User: The target is a cupin type-2 domain-containing protein from Neiella.

Target sequence: MGRIFDISVKQGIAISTLFGDTEPAALPHQGWQIETHSAAGIDYALLTATESAVEFPLHADDNAWFGYVVAGAGELLLGDQNSLTESVTYQTGDVIVFQPGTFHGWKVASSETKLLFAKPT

Starting nanobody, numbered sequentially: DVQLVESGGGLVQPGGSLRLSCAASGDVSGLGIMGWYRQAPGKQRELVATIGYFGSTYYADSVKGRFTISRDNAKNTVYLQMNSLRPEDTAVYYCNAIRAKRLLDYTEYWGQGTLVTVSS

Computed backbone of the complex, before any changes:
């Protein structure tokens, strides 16, 4: 578990724990869990999956999201509500940015998957 | 809204086969995950198999190698081919579908169930 350092000239340094008070919740998509956290003006989501997870369905958000592959490899799916238009492999260390309204999903291809996402609140 | 209608249940001898179908109708856009659950008398409902719109599958250990899930996206229909049936497969089988819009914005739909009885 990491810490969040909220640093400003006016308020100095405030420290909290990333996902410290949260528990993973199972999603109905078999094999996927999510934790969410909000602190210091940032919303975070951590998606985790096992190797047997079904695909994460195409979905979109009204906001841009910054994403980082903490662990794992698989396919990033790009499309619209029912139509795959493109896919690309991802791996640990990749940065993925979703522009607003971009339908995307995930397939897993590794024993462990951790995808960290963040956006301004 | 979405309606799910199962068919294909019935009575079959051990070692036999059945094919279940579940047709989705209504506003069927965005049904990314479809699947089958079952509930035997006195037991909790359990996952049998699921399939994604793009073909990824999951099977419970108890049915691997005997059951095959498939879907026809043009017909919005999911199928469960059940082979080598055993008495312990006796249950009401329920179709399930999941519509996802956003990360935490999804709706689950359930059918009314179809009875499968495996008995001599």
């Amino acid at each position: 578990m990491g810490r969040i350092f909220d640093i400003s000239v006016k308020q100095g340094i405030a420290i909290s724990t990333l996902f410290g008070d949260t528990e993973p919740a199972a999603l109905p998509h078999q094999g996927w869990q999510i934790e969410t956290h909000s602190a210091a003006g940032i919303d975070y989501a951590l998606l985790t999956a096992t190797e047997s997870a079904v695909e994460f369905p195409l979905h979109a958000d009204d906001n841009a999201w910054f994403g980082y592959v903490v662990a794992g490899a698989g396919e990033l799916l790009l499309g619209d509500q029912n139509s795959l238009t493109e896919s690309v492999t991802y791996q640990t260390g990749d940065v993925i940015v979703f522009q607003p309204g971009t339908f995307h999903g995930w397939k897993v291809a590794s024993s462990e998957t951790k995808l960290l996402f963040a956006k301004p609140t | 809204d979405v309606q799910l209608v199962e068919s294909g249940g019935g009575l079959v001898q051990p070692g036999g086969s059945l094919r279940l179908s579940c047709a989705a109708s209504g506003d069927v856009s965005g049904l990314g995950i479809m699947g089958w659950y079952r509930q035997a008398p006195g037991k909790q409902r359990e996952l049998v198999a699921t399939i994604g719109y793009f073909g990824s599958t999951y099977y419970a250990d108890s049915v691997k190698g005997r059951f095959t899930i498939s879907r026809d996206n043009a017909k919005n229909t999911v199928y469960l081919q059940m082979n080598s049936l055993r008495p312990e497969d006796t249950a009401v089988y329920y179709c399930n579908a999941i519509r996802a819009k956003r990360l935490l914005d999804y709706t689950e739909y359930w059918g009314q169930g179809t009875l499968v009885t495996v008995s001599s």

Reply: Every structure and binding outcome here comes from computation, not from experiment.

User: What does p.Tyr53Arg/p.Arg102Ser do?

Reply: Predicted binding is stronger, and this mutant becomes the template. In CDR2, Arg53 keeps tyrosine's backbone hydrogen bond to target Glu55, but bonds to target Asn82's side chain instead of its backbone. Binder Ser29 also gains a bond to Asn82. In CDR3, Ser102 gives up a salt bridge with target Asp62. Neither replacement can be credited alone.

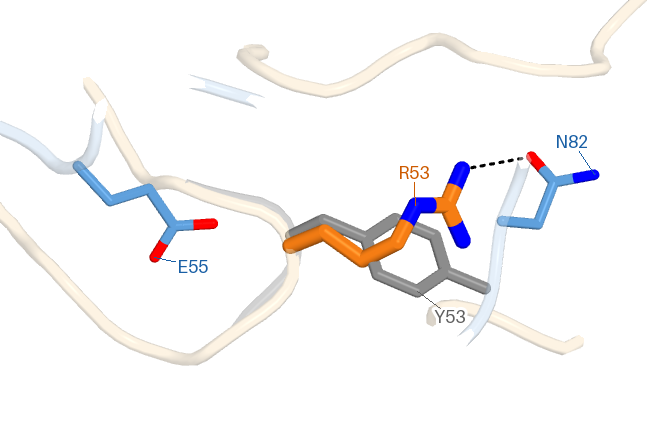
p.Tyr53Arg beside target Glu55 and Asn82, with the old side chain gray, the new orange and target residues blue. Throughout, dashed lines are the polar contacts of just the one model drawn; the text goes by what most predictions agree on, which may be fewer bonds.

User: And p.Arg53Ala/p.Tyr58Glu?

Reply: Predicted affinity falls sharply, and no reliable binding arrangement emerges. Alanine cannot reach target Asn82 as arginine does, while glutamate puts a charge where CDR2's Tyr58 rests against target Gln30. Either could be responsible.

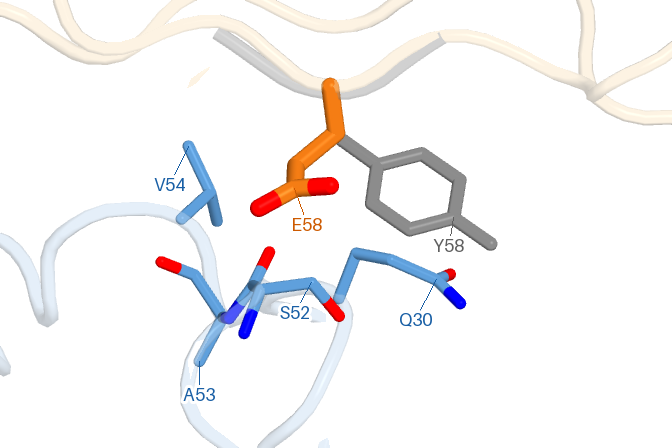
p.Tyr58Glu overlaid on the template's pose, near target Gln30, Ser52 and Val54.

User: What about p.Gly52Pro/p.Phe54Leu?

Reply: It is predicted to bind far worse, with its placement uncertain. In the template's CDR2, Phe54 lies against target Glu55, Leu58, Ser83 and Leu84, its backbone bonding to Glu55 and Lys107. Leucine may fill that site poorly, or proline may distort the loop.

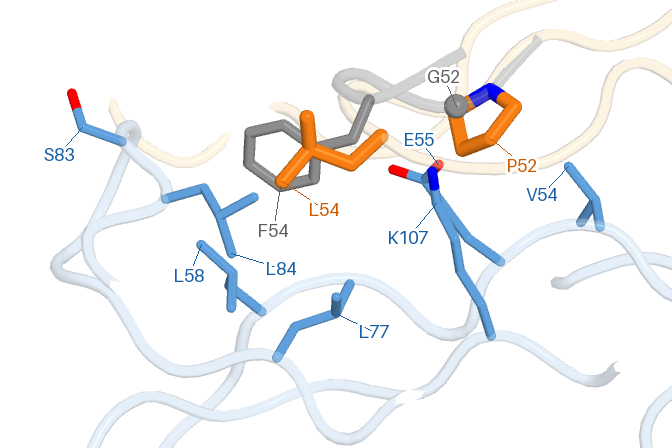
p.Gly52Pro/p.Phe54Leu overlaid on the template's pose, near target Val54, Glu55 and Leu84.

User: How does p.Arg53Gln/p.Tyr58Asn fare?

Reply: Predicted binding is much weaker. Both shorter side chains only graze the target, losing the hold on its Asn82 and Gln30. Binder Phe54 also loses both backbone bonds, suggesting that CDR2 loosens as a whole.

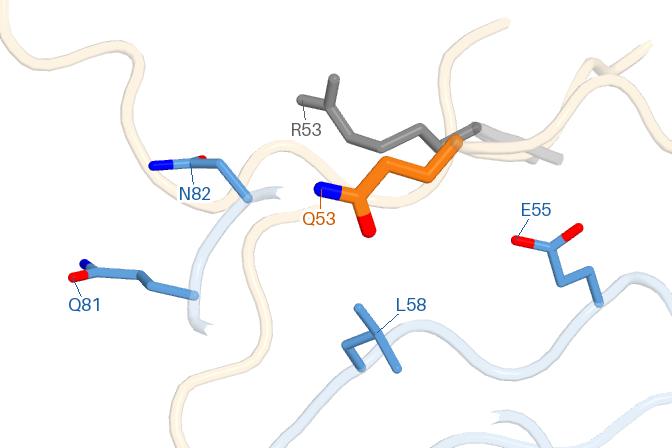
p.Arg53Gln near target Glu55, Gln81 and Asn82.

User: Next is p.Gly32Leu/p.Phe54Gln.

Reply: This pair is expected to reduce affinity greatly, and yields no trustworthy pose. CDR1's Gly32 sits just beside target Glu55 and Pro57, where leucine may not fit. Glutamine also removes the ring at binder position 54.

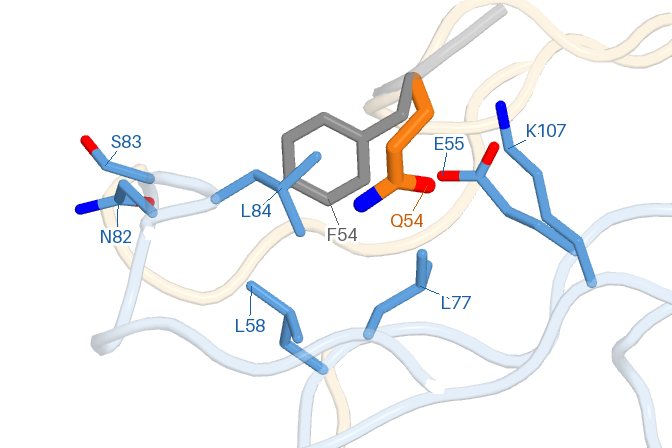
p.Phe54Gln overlaid on the template's pose, near target Glu55, Leu58 and Leu84.

User: What happens with p.Lys101Asn?

Reply: Predicted affinity rises, making this the new template. Lys101 in CDR3 has a backbone-to-backbone bond with target Ala60, which Asn101 merely brushes, so local contacts do not explain the gain. The binder may settle differently: its Ile33, Thr50 and Ile98 gain packing against target Glu55, Val54 and His29, respectively.

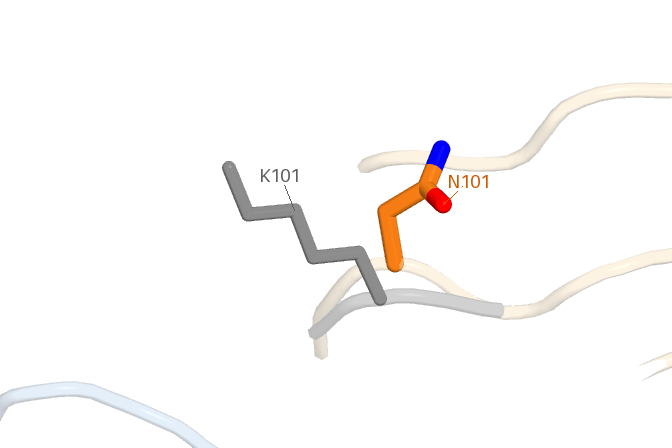
p.Lys101Asn, with no target residue close enough to draw.

User: And p.Gly32Tyr?

Reply: Predicted binding is far weaker, with no dependable pose. This single replacement suggests that the spot beside target Glu55 and Pro57 lacks room for bulk, or that CDR1 needs glycine's flexibility. Both readings also fit the leucine mutant.

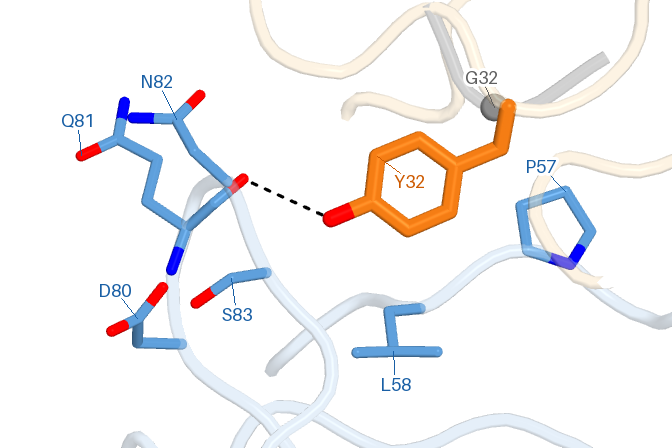
p.Gly32Tyr near target Pro57, Leu58 and Asn82.

User: What does p.Phe54Leu/p.Ser102Thr give?

Reply: Predicted affinity drops steeply. Leu54 retains target Glu55 and Leu84 but loses Leu58, Ser83 and the bond to Lys107, and binder Arg53 loses its bond to target Asn82. Thr102, like serine, scarcely meets the target. The missing flat ring is the likelier cause, though it is not isolated.

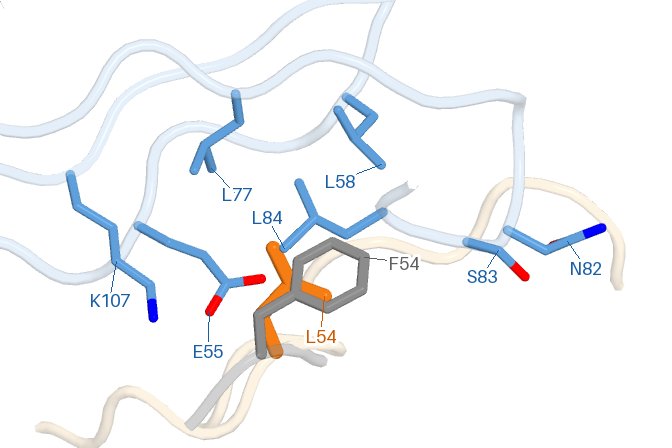
p.Phe54Leu among target Glu55, Leu58, Ser83, Leu84 and Lys107.

User: How about p.Ala100Gln/p.Glu108Gln?

Reply: The mutant is predicted to bind better and takes over as the template. In CDR3, Ala100 packs only against target Pro57, whereas the longer, polar Gln100 adds Phe56, His59 and a hydrogen bond to His29. Binder Leu103 gains a backbone bond to target Asp61. Gln108 stays against target Pro28, though shedding its charge could also help on this acidic protein.

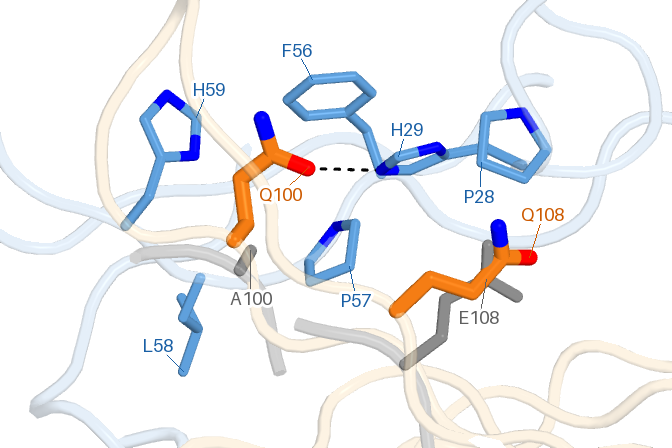
p.Ala100Gln/p.Glu108Gln near target Pro28, His29, Phe56, Pro57 and His59.

User: What about p.Phe54His?

Reply: Predicted binding is essentially unchanged, so the template stays. Histidine keeps both backbone bonds and the packing against target Ser83 and Leu84, but not against Glu55 and Leu58. Binder Gly55 and Ser56 add backbone bonds to target Glu55, perhaps compensating for the smaller, more polar ring.

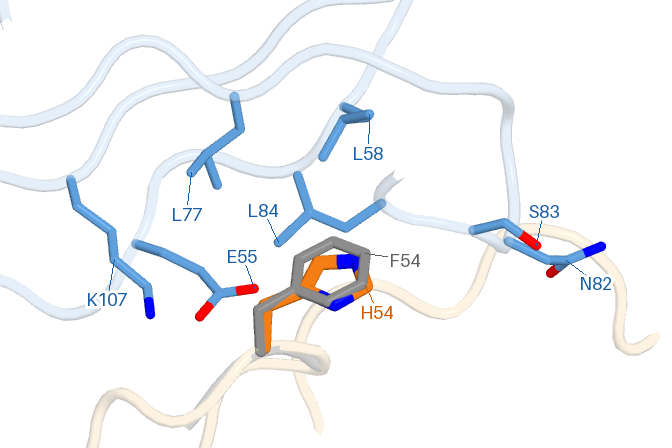
p.Phe54His among target Glu55, Ser83, Leu84 and Lys107.

User: And p.Ile33Phe/p.Arg53Met?

Reply: Predicted affinity falls a long way. In CDR1, Phe33 keeps isoleucine's contacts with target Val54 and Pro57 but exchanges His29 for Glu55. Met53 still touches target Asn82, yet its side chain cannot donate a hydrogen bond, and the backbone bond to Glu55 disappears too. Lost bonding and added bulk may both contribute.

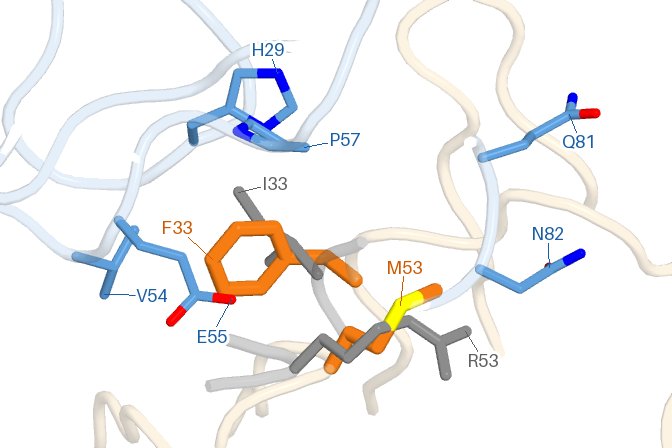
p.Ile33Phe/p.Arg53Met near target His29, Val54, Glu55, Pro57 and Asn82.

User: What comes of p.Gly52Tyr/p.Phe54Glu?

Reply: It is predicted to bind much worse and cannot be placed with confidence. Tyrosine may crowd CDR2 where Gly52 skims target Glu55, and glutamate puts a negative charge near that same acidic residue.

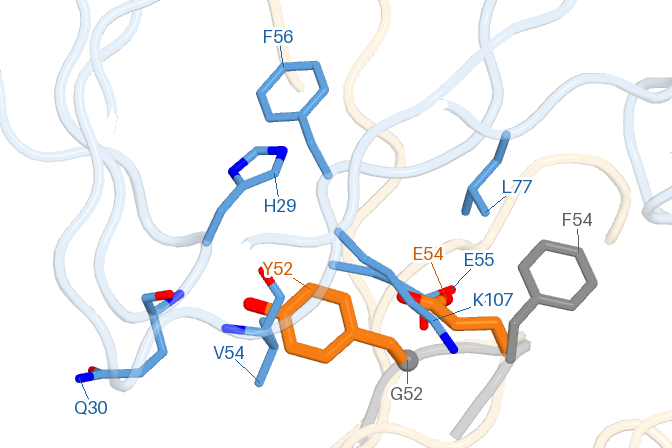
p.Gly52Tyr/p.Phe54Glu overlaid on the template's pose, near target Val54, Glu55 and Lys107.

User: How does p.Thr50Phe compare?

Reply: Predicted affinity holds steady, and the template is retained. Thr50 in CDR2 touches target Gln30 and Val54, while phenylalanine keeps only Gln30. The position seems to accept bulk without profiting from it.

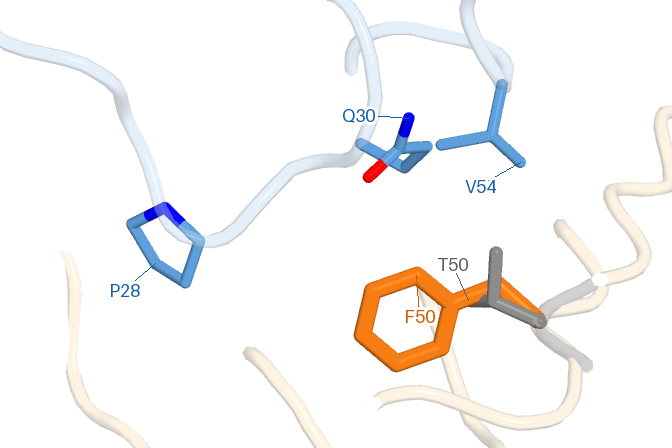
p.Thr50Phe near target Pro28, Gln30 and Val54.

User: And p.Ser29Asn/p.Leu103Phe?

Reply: Predicted binding stays about level, leaving the template in place. In CDR1, Asn29 bonds to target Asn82, which serine hardly reaches. Phe103 keeps leucine's contacts with target Asp61, Trp65 and Phe117 and extends to others, including Leu47, Phe56 and Trp106. An aromatic ring should suit this hydrophobic pocket, so the contacts leave the lack of gain unexplained.

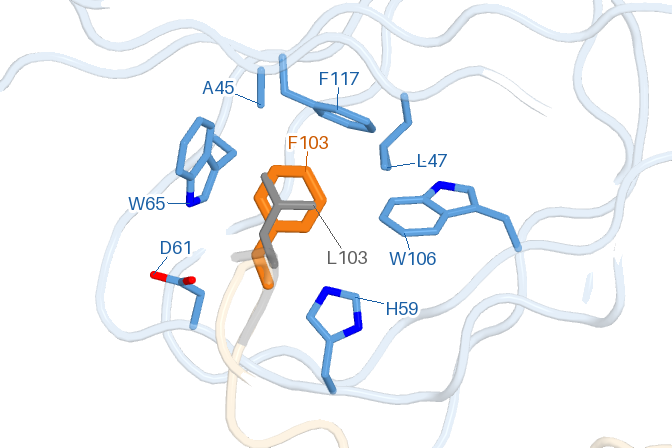
p.Leu103Phe among target Leu47, Trp65, Trp106 and Phe117.

User: What does p.Phe54Tyr/p.Leu104Trp do?

Reply: It is expected to reduce affinity substantially. Tyr54 keeps most of phenylalanine's contacts and adds bonds to the backbone of target Ser83 and Leu84. In CDR3, Trp104 keeps leucine's contact with target Thr36 but trades Trp65 for Ile34. Tryptophan may be too large, or the tyrosine hydroxyl costly to bury; the contacts do not settle it.

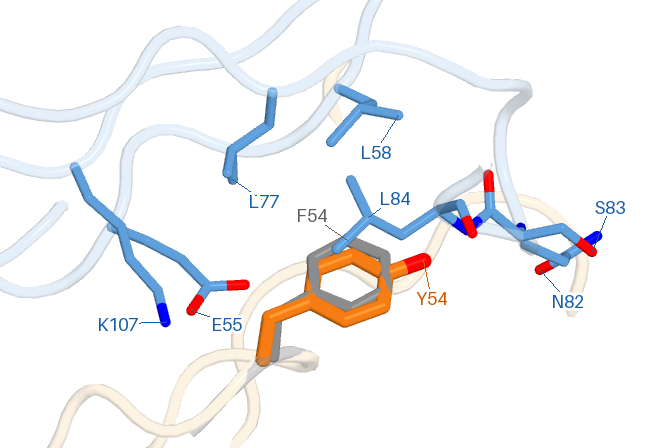
p.Phe54Tyr among target Glu55, Leu58, Ser83 and Leu84.

User: And p.Arg53Tyr/p.Gln100Met?

Reply: Predicted binding is far weaker. Tyr53 returns to bonding with the backbone of target Asn82. Met100 packs against target His29, Phe56 and Pro57, but loses His59 and the hydrogen bond to His29. Both polar side chains may matter, though their shares cannot be separated.

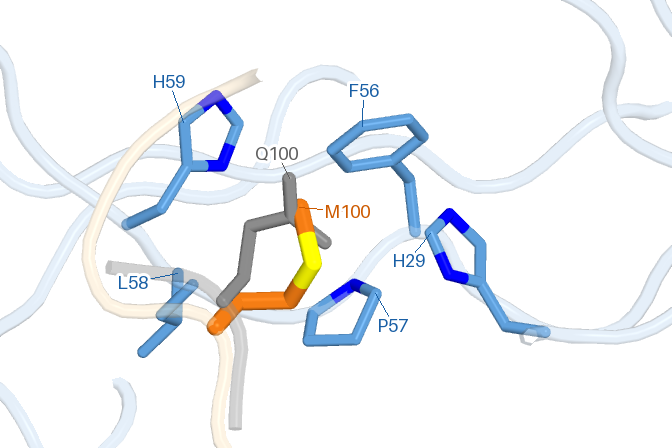
p.Gln100Met near target His29, Phe56, Pro57 and His59.

User: Which design is best overall, and what does this target want?

Reply: The best carries p.Tyr53Arg/p.Ala100Gln/p.Lys101Asn/p.Arg102Ser/p.Glu108Gln. Its predicted binding is much stronger than the starting nanobody's, with a confidently modelled interface.

Final sequence: DVQLVESGGGLVQPGGSLRLSCAASGDVSGLGIMGWYRQAPGKQRELVATIGRFGSTYYADSVKGRFTISRDNAKNTVYLQMNSLRPEDTAVYYCNAIRQNSLLDYTQYWGQGTLVTVSS

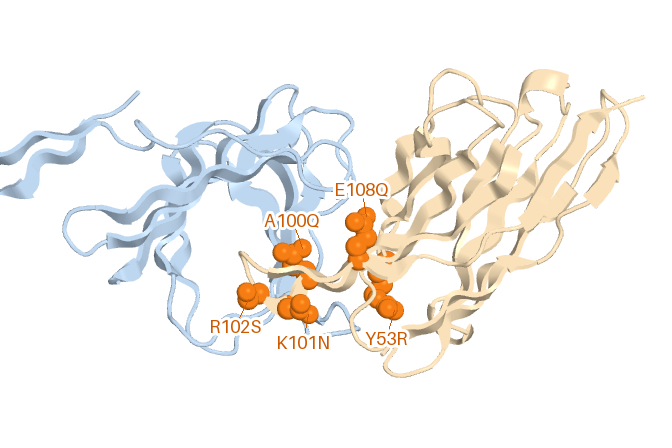
The final complex, with the target pale blue, the binder pale orange and side chains that differ from the start as orange spheres.

The predictions favor a CDR2 held against target Glu55 and Asn82, with a long hydrogen-bond donor, arginine, at binder position 53 and a flat ring, phenylalanine or histidine, at 54. Binder Ser56 adds bonds to Glu55, while Ile33 and Tyr58 pack against target Pro57 and Gln30, respectively.

In CDR3, they favor glutamine at 100, reaching target His29, and asparagine over lysine at 101. Leucine or phenylalanine at 103 and leucine at 104 supply hydrophobic packing around target Trp65. Binder Ile98, Tyr106 and Gln108 cover target Pro28, and the salt bridge from position 102 appears dispensable.

They disfavor bulk at binder Gly32 and, less certainly because those replacements come in pairs, changing Gly52, shortening the side chains at 53 and 58, removing the ring at 54 or placing tryptophan at 104. Extra contacts alone do not ensure higher predicted affinity.